A tryptophan sits on a helix beside a short β-strand in the target, a TlpA disulfide reductase family protein from an unclassified Chryseobacterium. That helix and strand form the site for a 75-residue minibinder. Every structure and outcome here is computed, and none rests on a binding measurement.

Target sequence: MKLSEIIKKNKYTMLDFWASWCMPCRAEFPNQRKAYEQYHQKGFEIYAVSLDDTMKSWLKALEKENTPWYNLVDVKGMKGNSTNSYGVNSIPATFLITQNGTIIASGDELRGNGLRKILKNLFK

Starting binder sequence: QEVSEEEIEEFVKILEELVENGWIIFIKKNGEDAELQVKPNPDSNNLPELEEKFKKSYRKFDPETFKKIIKKLAQ

Predicted complex (target, then binder):
């Protein structure tokens, strides 16, 4: 399912660029999982784009992390369409996007407890 | 519904070939359920026979069997 379709279906969507070799990316997954469990039914979705260059590396990491949201791999990595469209030159890279496509938070704002704090204000 | 090792290996090969030809693999887990989709990029090769093989193999797997396949591939 394309990102634009997921954005339209949800009130808020987090776009997450990661890879199996990106430990800081994976270190945020517990925080992202907590937010997902609390807000997914209220209209929050996560769309994770892996920049792994093999399906095996992606699947191995995905199985270990057991993330419940949308996951895709684009083996073109940093040269892929998604990274170019969002100007991503390094990971971690995260964007919180409204239903109309507006980015309202990104990067460090979404790390640690930041994502849940923002979502708490949005879903109050 | 038992799935043979040969069926698992064929499914893995289909996924690998789709990715090698520029197709995007999507996985969504929703609680106990797992959903898999494949979609071409705009510049990917058109692979109607391979896409049909994917659909046929995928329909044989229930969500729990699919989770087992992913775990084996991750080992």
């Amino acid at each position: 399912m394309k990102l634009s379709e997921i954005i339209k279906k949800n009130k808020y969507t987090m776009l997450d660029f990661w890879a199996s070799w990106c430990m800081p990316c994976r270190a945020e997954f517990p925080n992202q999982r907590k937010a997902y469990e609390q807000y997914h039914q209220k209209g929050f979705e996560i769309y994770a784009v892996s920049l792994d260059d093999t399906m095996k590396s992606w699947l191995k990491a995905l199985e270990k992390e057991n993330t419940p949201w949308y996951n895709l791999v684009d083996v073109k990595g940093m040269k892929g369409n998604s990274t170019n469209s969002y100007g991503v030159n390094s990971i971690p890279a995260t964007f919180l996007i409204t239903q109309n496509g507006t980015i309202i938070a990104s990067g460090d704002e979404l790390r640690g407890n930041g994502l849940r704090k923002i979502l708490k204000n949005l879903f109050k | 519904q038992e799935v043979s090792e040969e069926e698992i290996e064929e499914f893995v090969k289909i996924l690998e070939e789709l990715v090698e030809n520029g197709w995007i693999i999507f996985i969504k887990k929703n609680g106990e359920d797992a959903e898999l989709q494949v979609k071409p990029n705009p510049d990917s090769n058109n692979l109607p026979e391979l896409e049909e093989k994917f659909k046929k193999s995928y329909r044989k797997f229930d969500p729990e069997t699919f989770k087992k396949i992913i775990k084996k591939l991750a080992q």

At the start, the binder's first strand pairs with the target's strand through backbone hydrogen bonds, binder I25 to target V73 and binder I27 to target N71. Both isoleucines rest on the tryptophan, target W58. The binder's first helix covers target M55, and its third helix lies against target L59. Each design changes the parent, meaning the best binder so far.

The first design is K29L+R59K. Binder K29, on the first strand, forms a salt bridge with target E63 and a hydrogen bond to target N66, while R59, on the binder's second helix, has no lasting contact. Adding K29L+R59K should make binding tighter, and both changes are carried forward. The leucine only grazes target P68, the new lysine stays off the target, and binder K28 loses a hydrogen bond to target Y36. Binder A74 does gain packing on target L59, but the contacts do not readily explain the improvement.

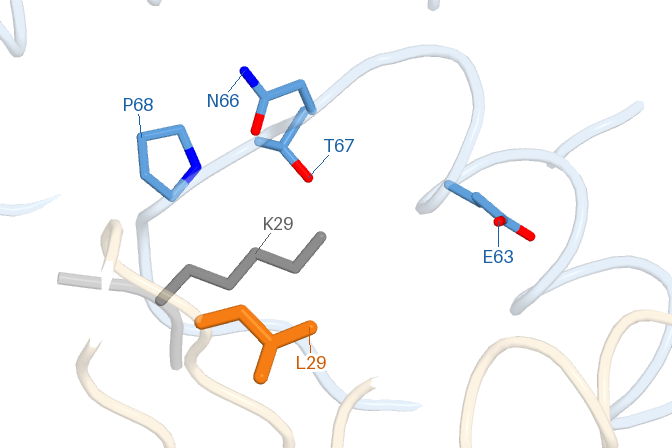
K29L near target E63, N66, T67 and P68, with the old side chain in gray, the new one in orange and target residues in blue. Here and below, any dashes link polar atoms that lie close in one sampled model; only those that persist from model to model count as bonds in the text.

I24V+K28I+L29I alters the first strand. In the parent, I24 rests on target L72, L29 grazes target P68, and K28 lies across target W69 and Y70 while pairing with target E45. The changes are predicted to render the binder less potent at binding the target. No reliable bound arrangement emerges. Isoleucine cannot replace the lysine's salt bridge, a plausible cost, although the other changes may contribute.

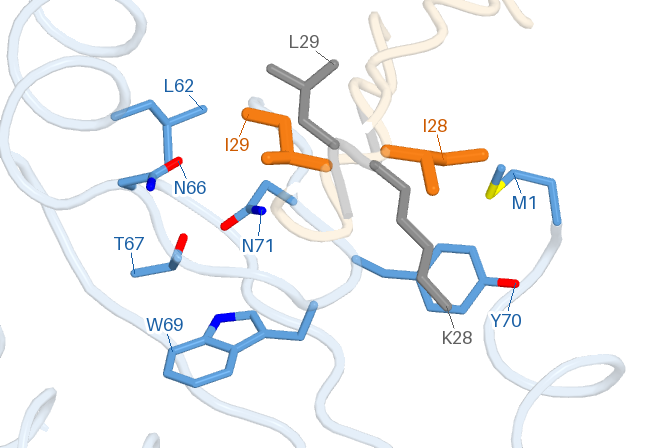
K28I and L29I with target N66, W69, Y70 and N71.

D43F replaces a loop aspartate that forms a salt bridge with target K76. Predicted binding after D43F is far worse than that of the parent. The binder cannot be placed on the target with confidence. Phenylalanine offers the lysine no countercharge, and its bulk may also disturb the loop.

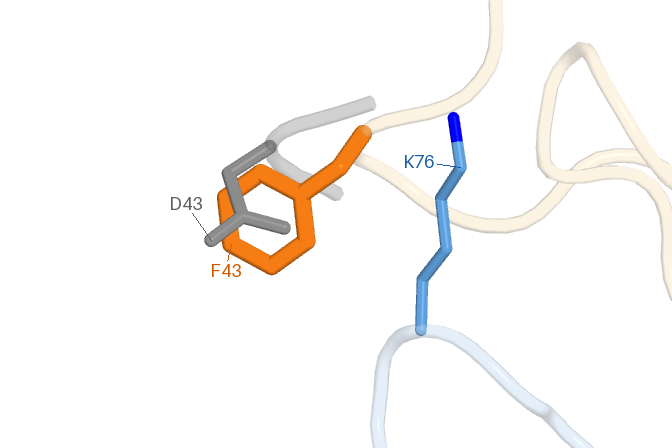
D43F with target K76.

K28N+A74W changes the lysine that pairs with target E45 and a third-helix alanine tucked against target L59 and K60. Relative to the parent, this design is expected to bind worse. Its position on the target is uncertain. Asparagine is short and uncharged, and tryptophan may not fit between the helices, so either could be responsible.

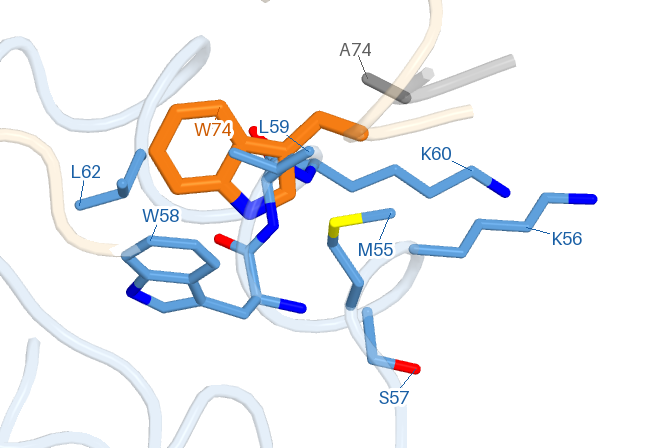
A74W, laid onto the parent's pose, with target K56, W58, L59 and K60.

K28V+D43T replaces the binder's partners for target E45 and K76. This form is predicted to grip the target less tightly. There is no dependable complex to inspect, but both new side chains are neutral, so the loss of the salt bridges is a likely cause.

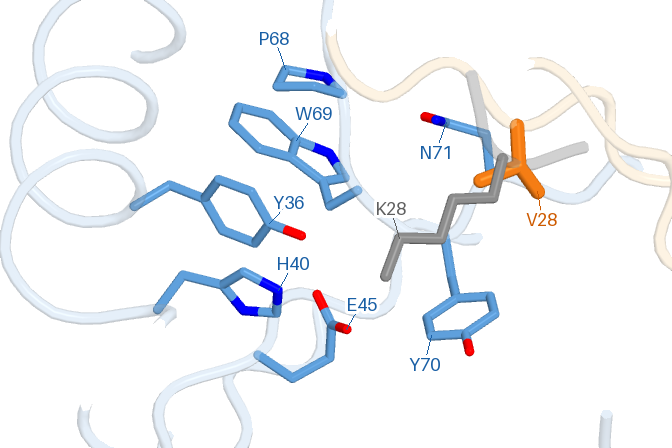
K28V, laid onto the parent's pose, with target Y36, E45, W69 and Y70.

I27M changes a first-strand residue that sits on target W58 and bonds to the backbone of target N71. Adding I27M should make binding about the same, and the parent stays. Methionine keeps both contacts and reaches target L59, while binder E35 engages target Y70 and binder K28 regains target Y36. The cost of ordering a flexible side chain may offset these additions.

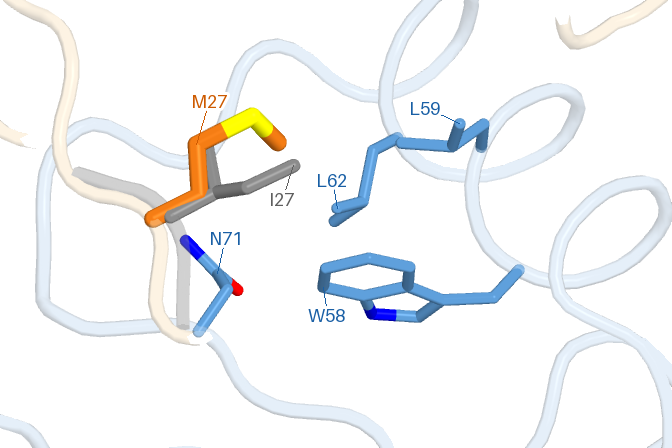
I27M with target W58, L59, L62 and N71.

K28F+L29Y puts aromatic rings in place of the lysine that meets target E45, W69 and Y70 and the leucine near target P68. The pair renders the binder less potent in the prediction. No convincing docked structure results. Any stacking the rings offer probably fails to repay the lost charge, though crowding is also possible.

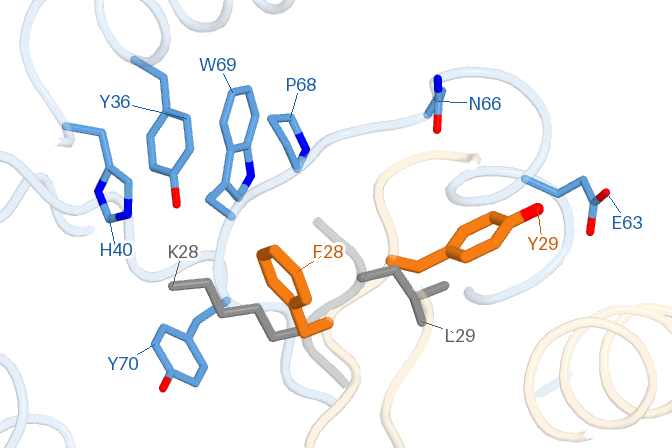
K28F and L29Y with target Y36, E63, P68, W69 and Y70.

N30V+L73K changes a first-strand asparagine that brushes target P68 and a third-helix leucine that covers target M55 and L59. Computed binding after N30V+L73K is worse than that of the parent. The binding mode is unresolved. A charge on that nonpolar patch is a reasonable suspect, but the valine's effect cannot be separated from it.

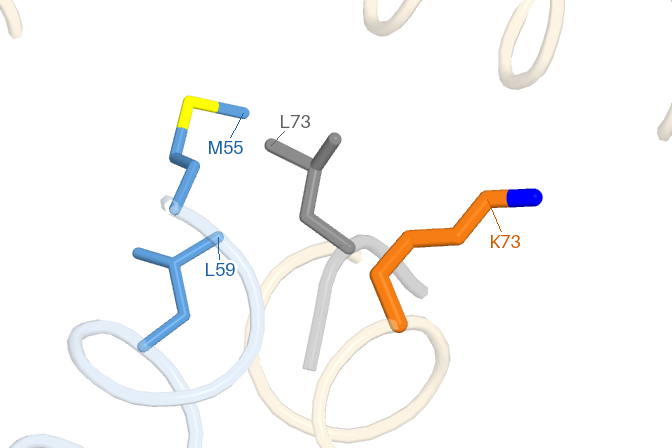
L73K with target M55 and L59.

I25L moves the branch point of a side chain resting on target W58, at a residue whose backbone bonds to target V73. Relative to the parent, I25L is predicted to bind better, and it is carried forward. Leucine keeps the backbone bond and spans both target M55 and W58. Binder E16 also settles on target M55 and binder K28 bonds to target Y36, while binder A74 leaves target K60. Branching farther from the backbone seems to suit this hydrophobic surface.

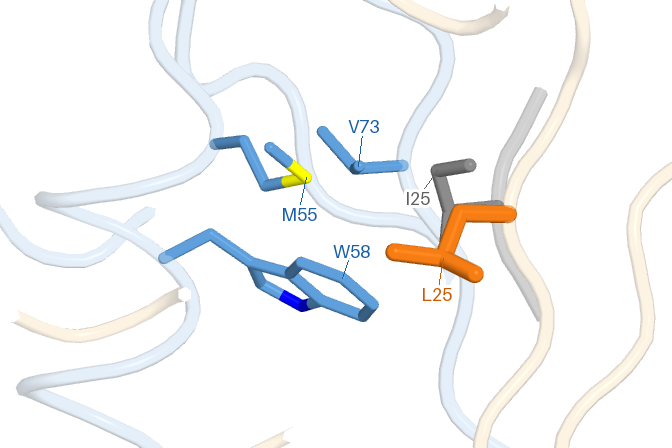
I25L with target M55, W58 and V73.

F26G removes a first-strand ring that lies against target M1, Y47 and L72. The F26G form is modelled to grip the target about as tightly, so the parent is unchanged. Glycine makes only glancing contact and binder K28 loses target Y36, but binder Q37 now packs against target M1 and binder P42 against target N81. The ring appears dispensable, perhaps because other residues settle closer without it.

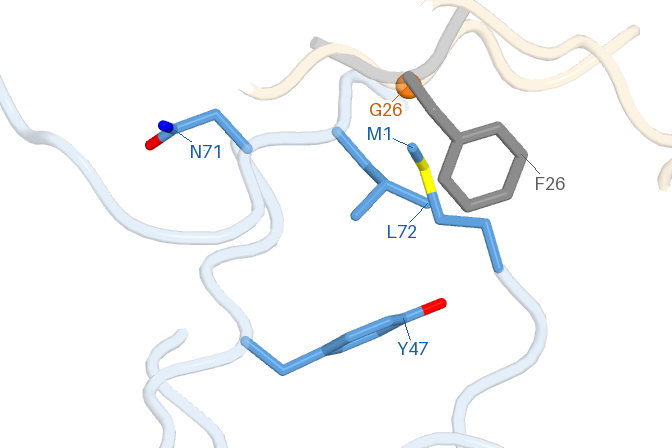
F26G with target M1, Y47, N71 and L72.

L29T+N41P changes the leucine that skims target T67 and P68 and a loop asparagine that hydrogen-bonds to target D74. Adding this pair should make binding weaker. Threonine remains peripheral, proline holds no steady contact, and the backbone bond from binder L25 to target V73 disappears. Proline may reshape the loop enough to loosen the strand pairing, though it is not tested alone.

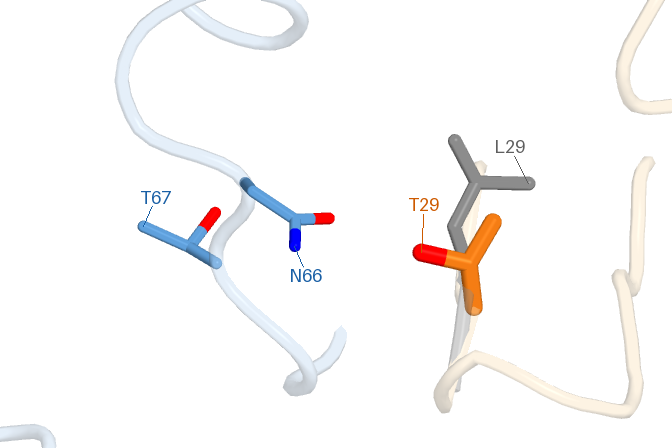
L29T with target N66 and T67.

N30G removes a side chain that, in this parent, packs against target P68. It is expected to render the binder less potent at binding the target. Glycine gains a backbone hydrogen bond with target P68, but binder K28 loses its salt bridge to target E45. A more flexible strand may hold that lysine less well.

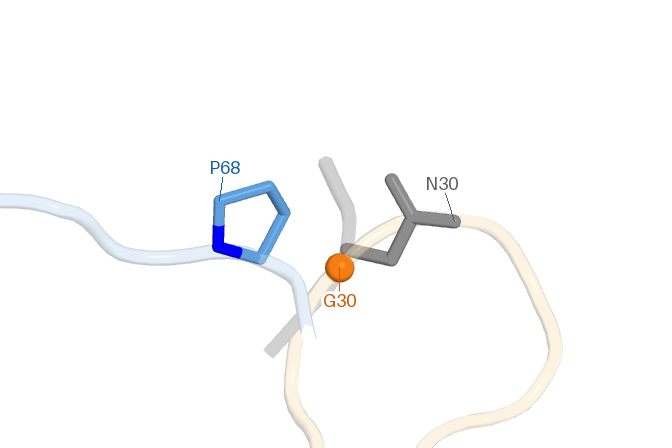
N30G with target P68.

I24L+E35D+K39I spans two binder strands. I24, on the first, lies on target L72 and D74; on the second, E35 brushes target Y70 and K39 brushes target M1. Predicted binding after these changes is worse than that of the parent. Leucine keeps the same partners, aspartate falls out of contact, and isoleucine packs against target M1. Despite some added packing elsewhere, hydrogen bonds from binder K28 to target Y36 and binder N41 to target D74 are lost. Those losses may matter, but no single change can be blamed.

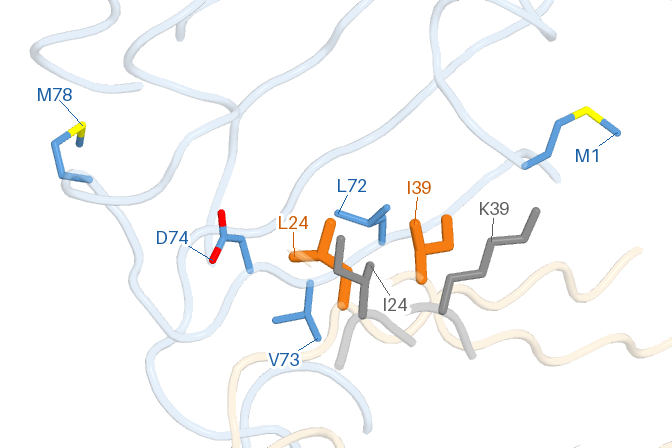
I24L and K39I with target M1, L72, V73 and D74.

E20N+K28R+N30Q+N41A changes four polar residues. Binder E20, on the first helix, is off the interface, and binder K28 meets target Y36, E45, W69 and Y70. Binder N30 rests on target P68, and binder N41 bonds to target D74. Relative to the parent, this design is predicted to bind about the same, and it is not kept. Arginine preserves the lysine's contacts and adds hydrogen bonds to target H40 and Y70. Glutamine bonds to target Y36 and P68, while alanine gives up target D74. Gains and losses may cancel, and exposed hydrogen bonds often add little because water competes for them.

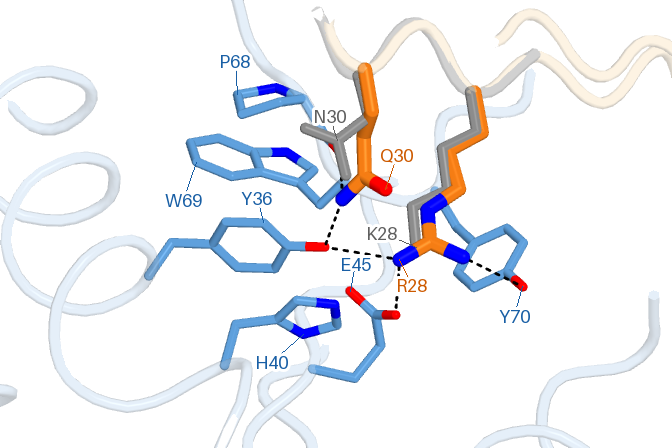
K28R and N30Q with target Y36, H40, E45, P68, W69 and Y70.

E20R+K28L+E35K+I70D redistributes charge. It changes the non-contacting E20, the lysine paired with target E45, the glutamate near target Y70 and a third-helix isoleucine that grazes target L59. This form is predicted to grip the target far less tightly. No trustworthy placement is found. Losing the salt bridge and putting an acid near a nonpolar surface could both hurt, and the aspartate might also unsettle the binder's fold.

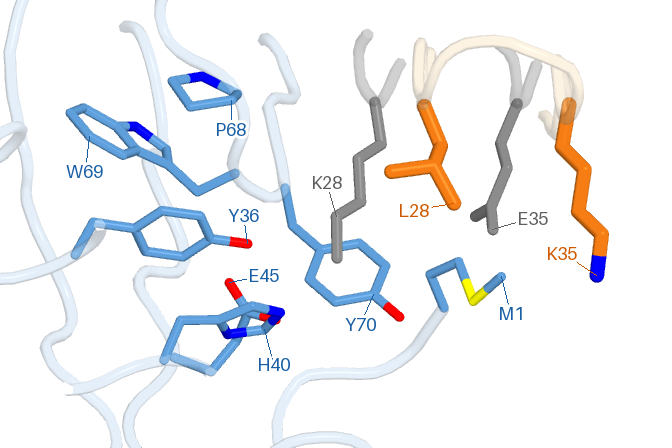
K28L and E35K with target Y36, E45, W69 and Y70.

F26G+I27V+K39I+L73A mostly trims side chains. In the parent, F26 covers target M1, Y47 and L72, I27 sits on target W58, K39 grazes target M1, and L73 covers target M55 and L59. Adding these changes should make binding tighter, and all four are carried forward. Valine keeps target W58 and the backbone bond to target N71, while the other new residues touch only lightly. Binder L15 gains packing on target M55, and binder A74 on target K60. Less bulk may let the helices seat better, but the credit belongs to the combination, since F26G alone makes little difference.

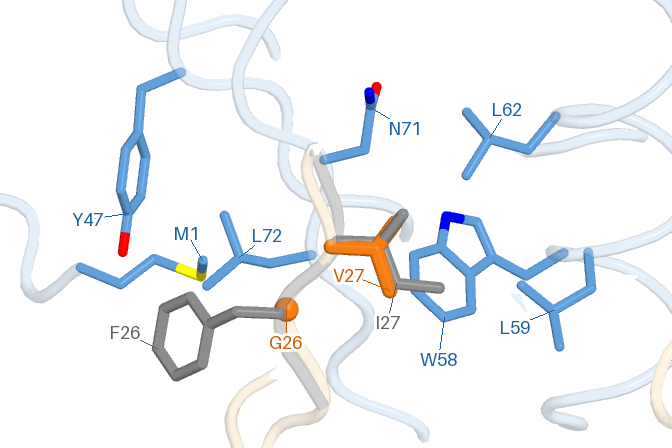
I27V and F26G with target Y47, W58, N71 and L72.

I24L+I39Y+K67R changes the isoleucine on target L72 and D74, the isoleucine skimming target M1 and L72, and a third-helix lysine with no lasting contact. The set is predicted to render the binder far more potent at binding the target, and it is kept. Tyrosine packs against target M1, K2 and L72 and hydrogen-bonds to the backbone of M1. Arginine forms a salt bridge with target E63, which binder A74 now touches too, and binder V27 adds a hydrogen bond to target N71. Leucine keeps the old partners, so the tyrosine and arginine are the likelier contributors, though neither is isolated.

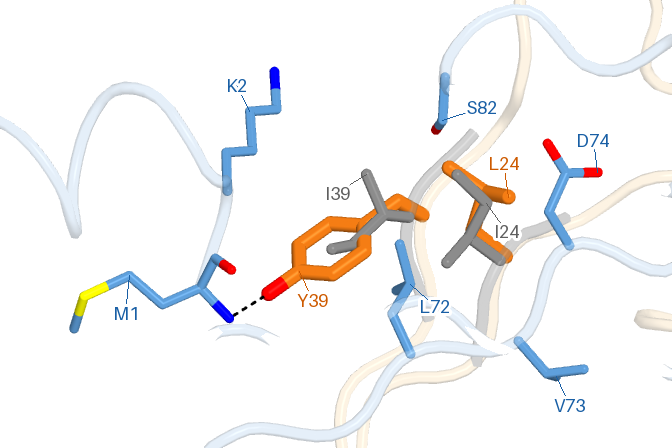
I24L and I39Y with target M1, K2, L72 and D74.

That design is the best overall, with a confidently modelled interface and predicted binding far better than at the start. It differs from the starting binder by I24L+I25L+F26G+I27V+K29L+K39Y+R59K+K67R+L73A.

Final binder sequence: QEVSEEEIEEFVKILEELVENGWLLGVKLNGEDAELQVYPNPDSNNLPELEEKFKKSYKKFDPETFRKIIKKAAQ

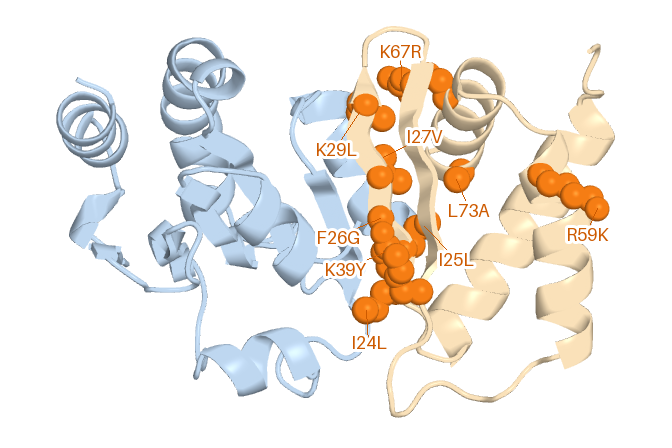
The final complex, with the target in pale blue, the binder in pale orange and side chains that differ from the start as orange spheres.

The predictions favor a binder strand that pairs with target V73 and N71 through positions 25 and 27. These positions want aliphatic side chains on target W58, with leucine preferred to isoleucine at 25 and valine sufficient at 27. Binder L15 and V19 cover target M55, and an aliphatic residue at 24 covers target L72. Binder position 28 favors lysine or arginine, long enough to lie across target W69 and Y70 and pair with target E45. The best design also has tyrosine at 39 against the start of the target chain, arginine at 67 facing target E63, and small residues at 26, 73 and 74.

The predictions argue against phenylalanine in place of binder D43 and against glycine at 30. Every design that removes the positive charge at 28 fares worse, though each carries other changes too. On similarly combined evidence, they discourage proline at 41, tryptophan at 74, and charged residues at 70 or 73, near the target's nonpolar M55 and L59.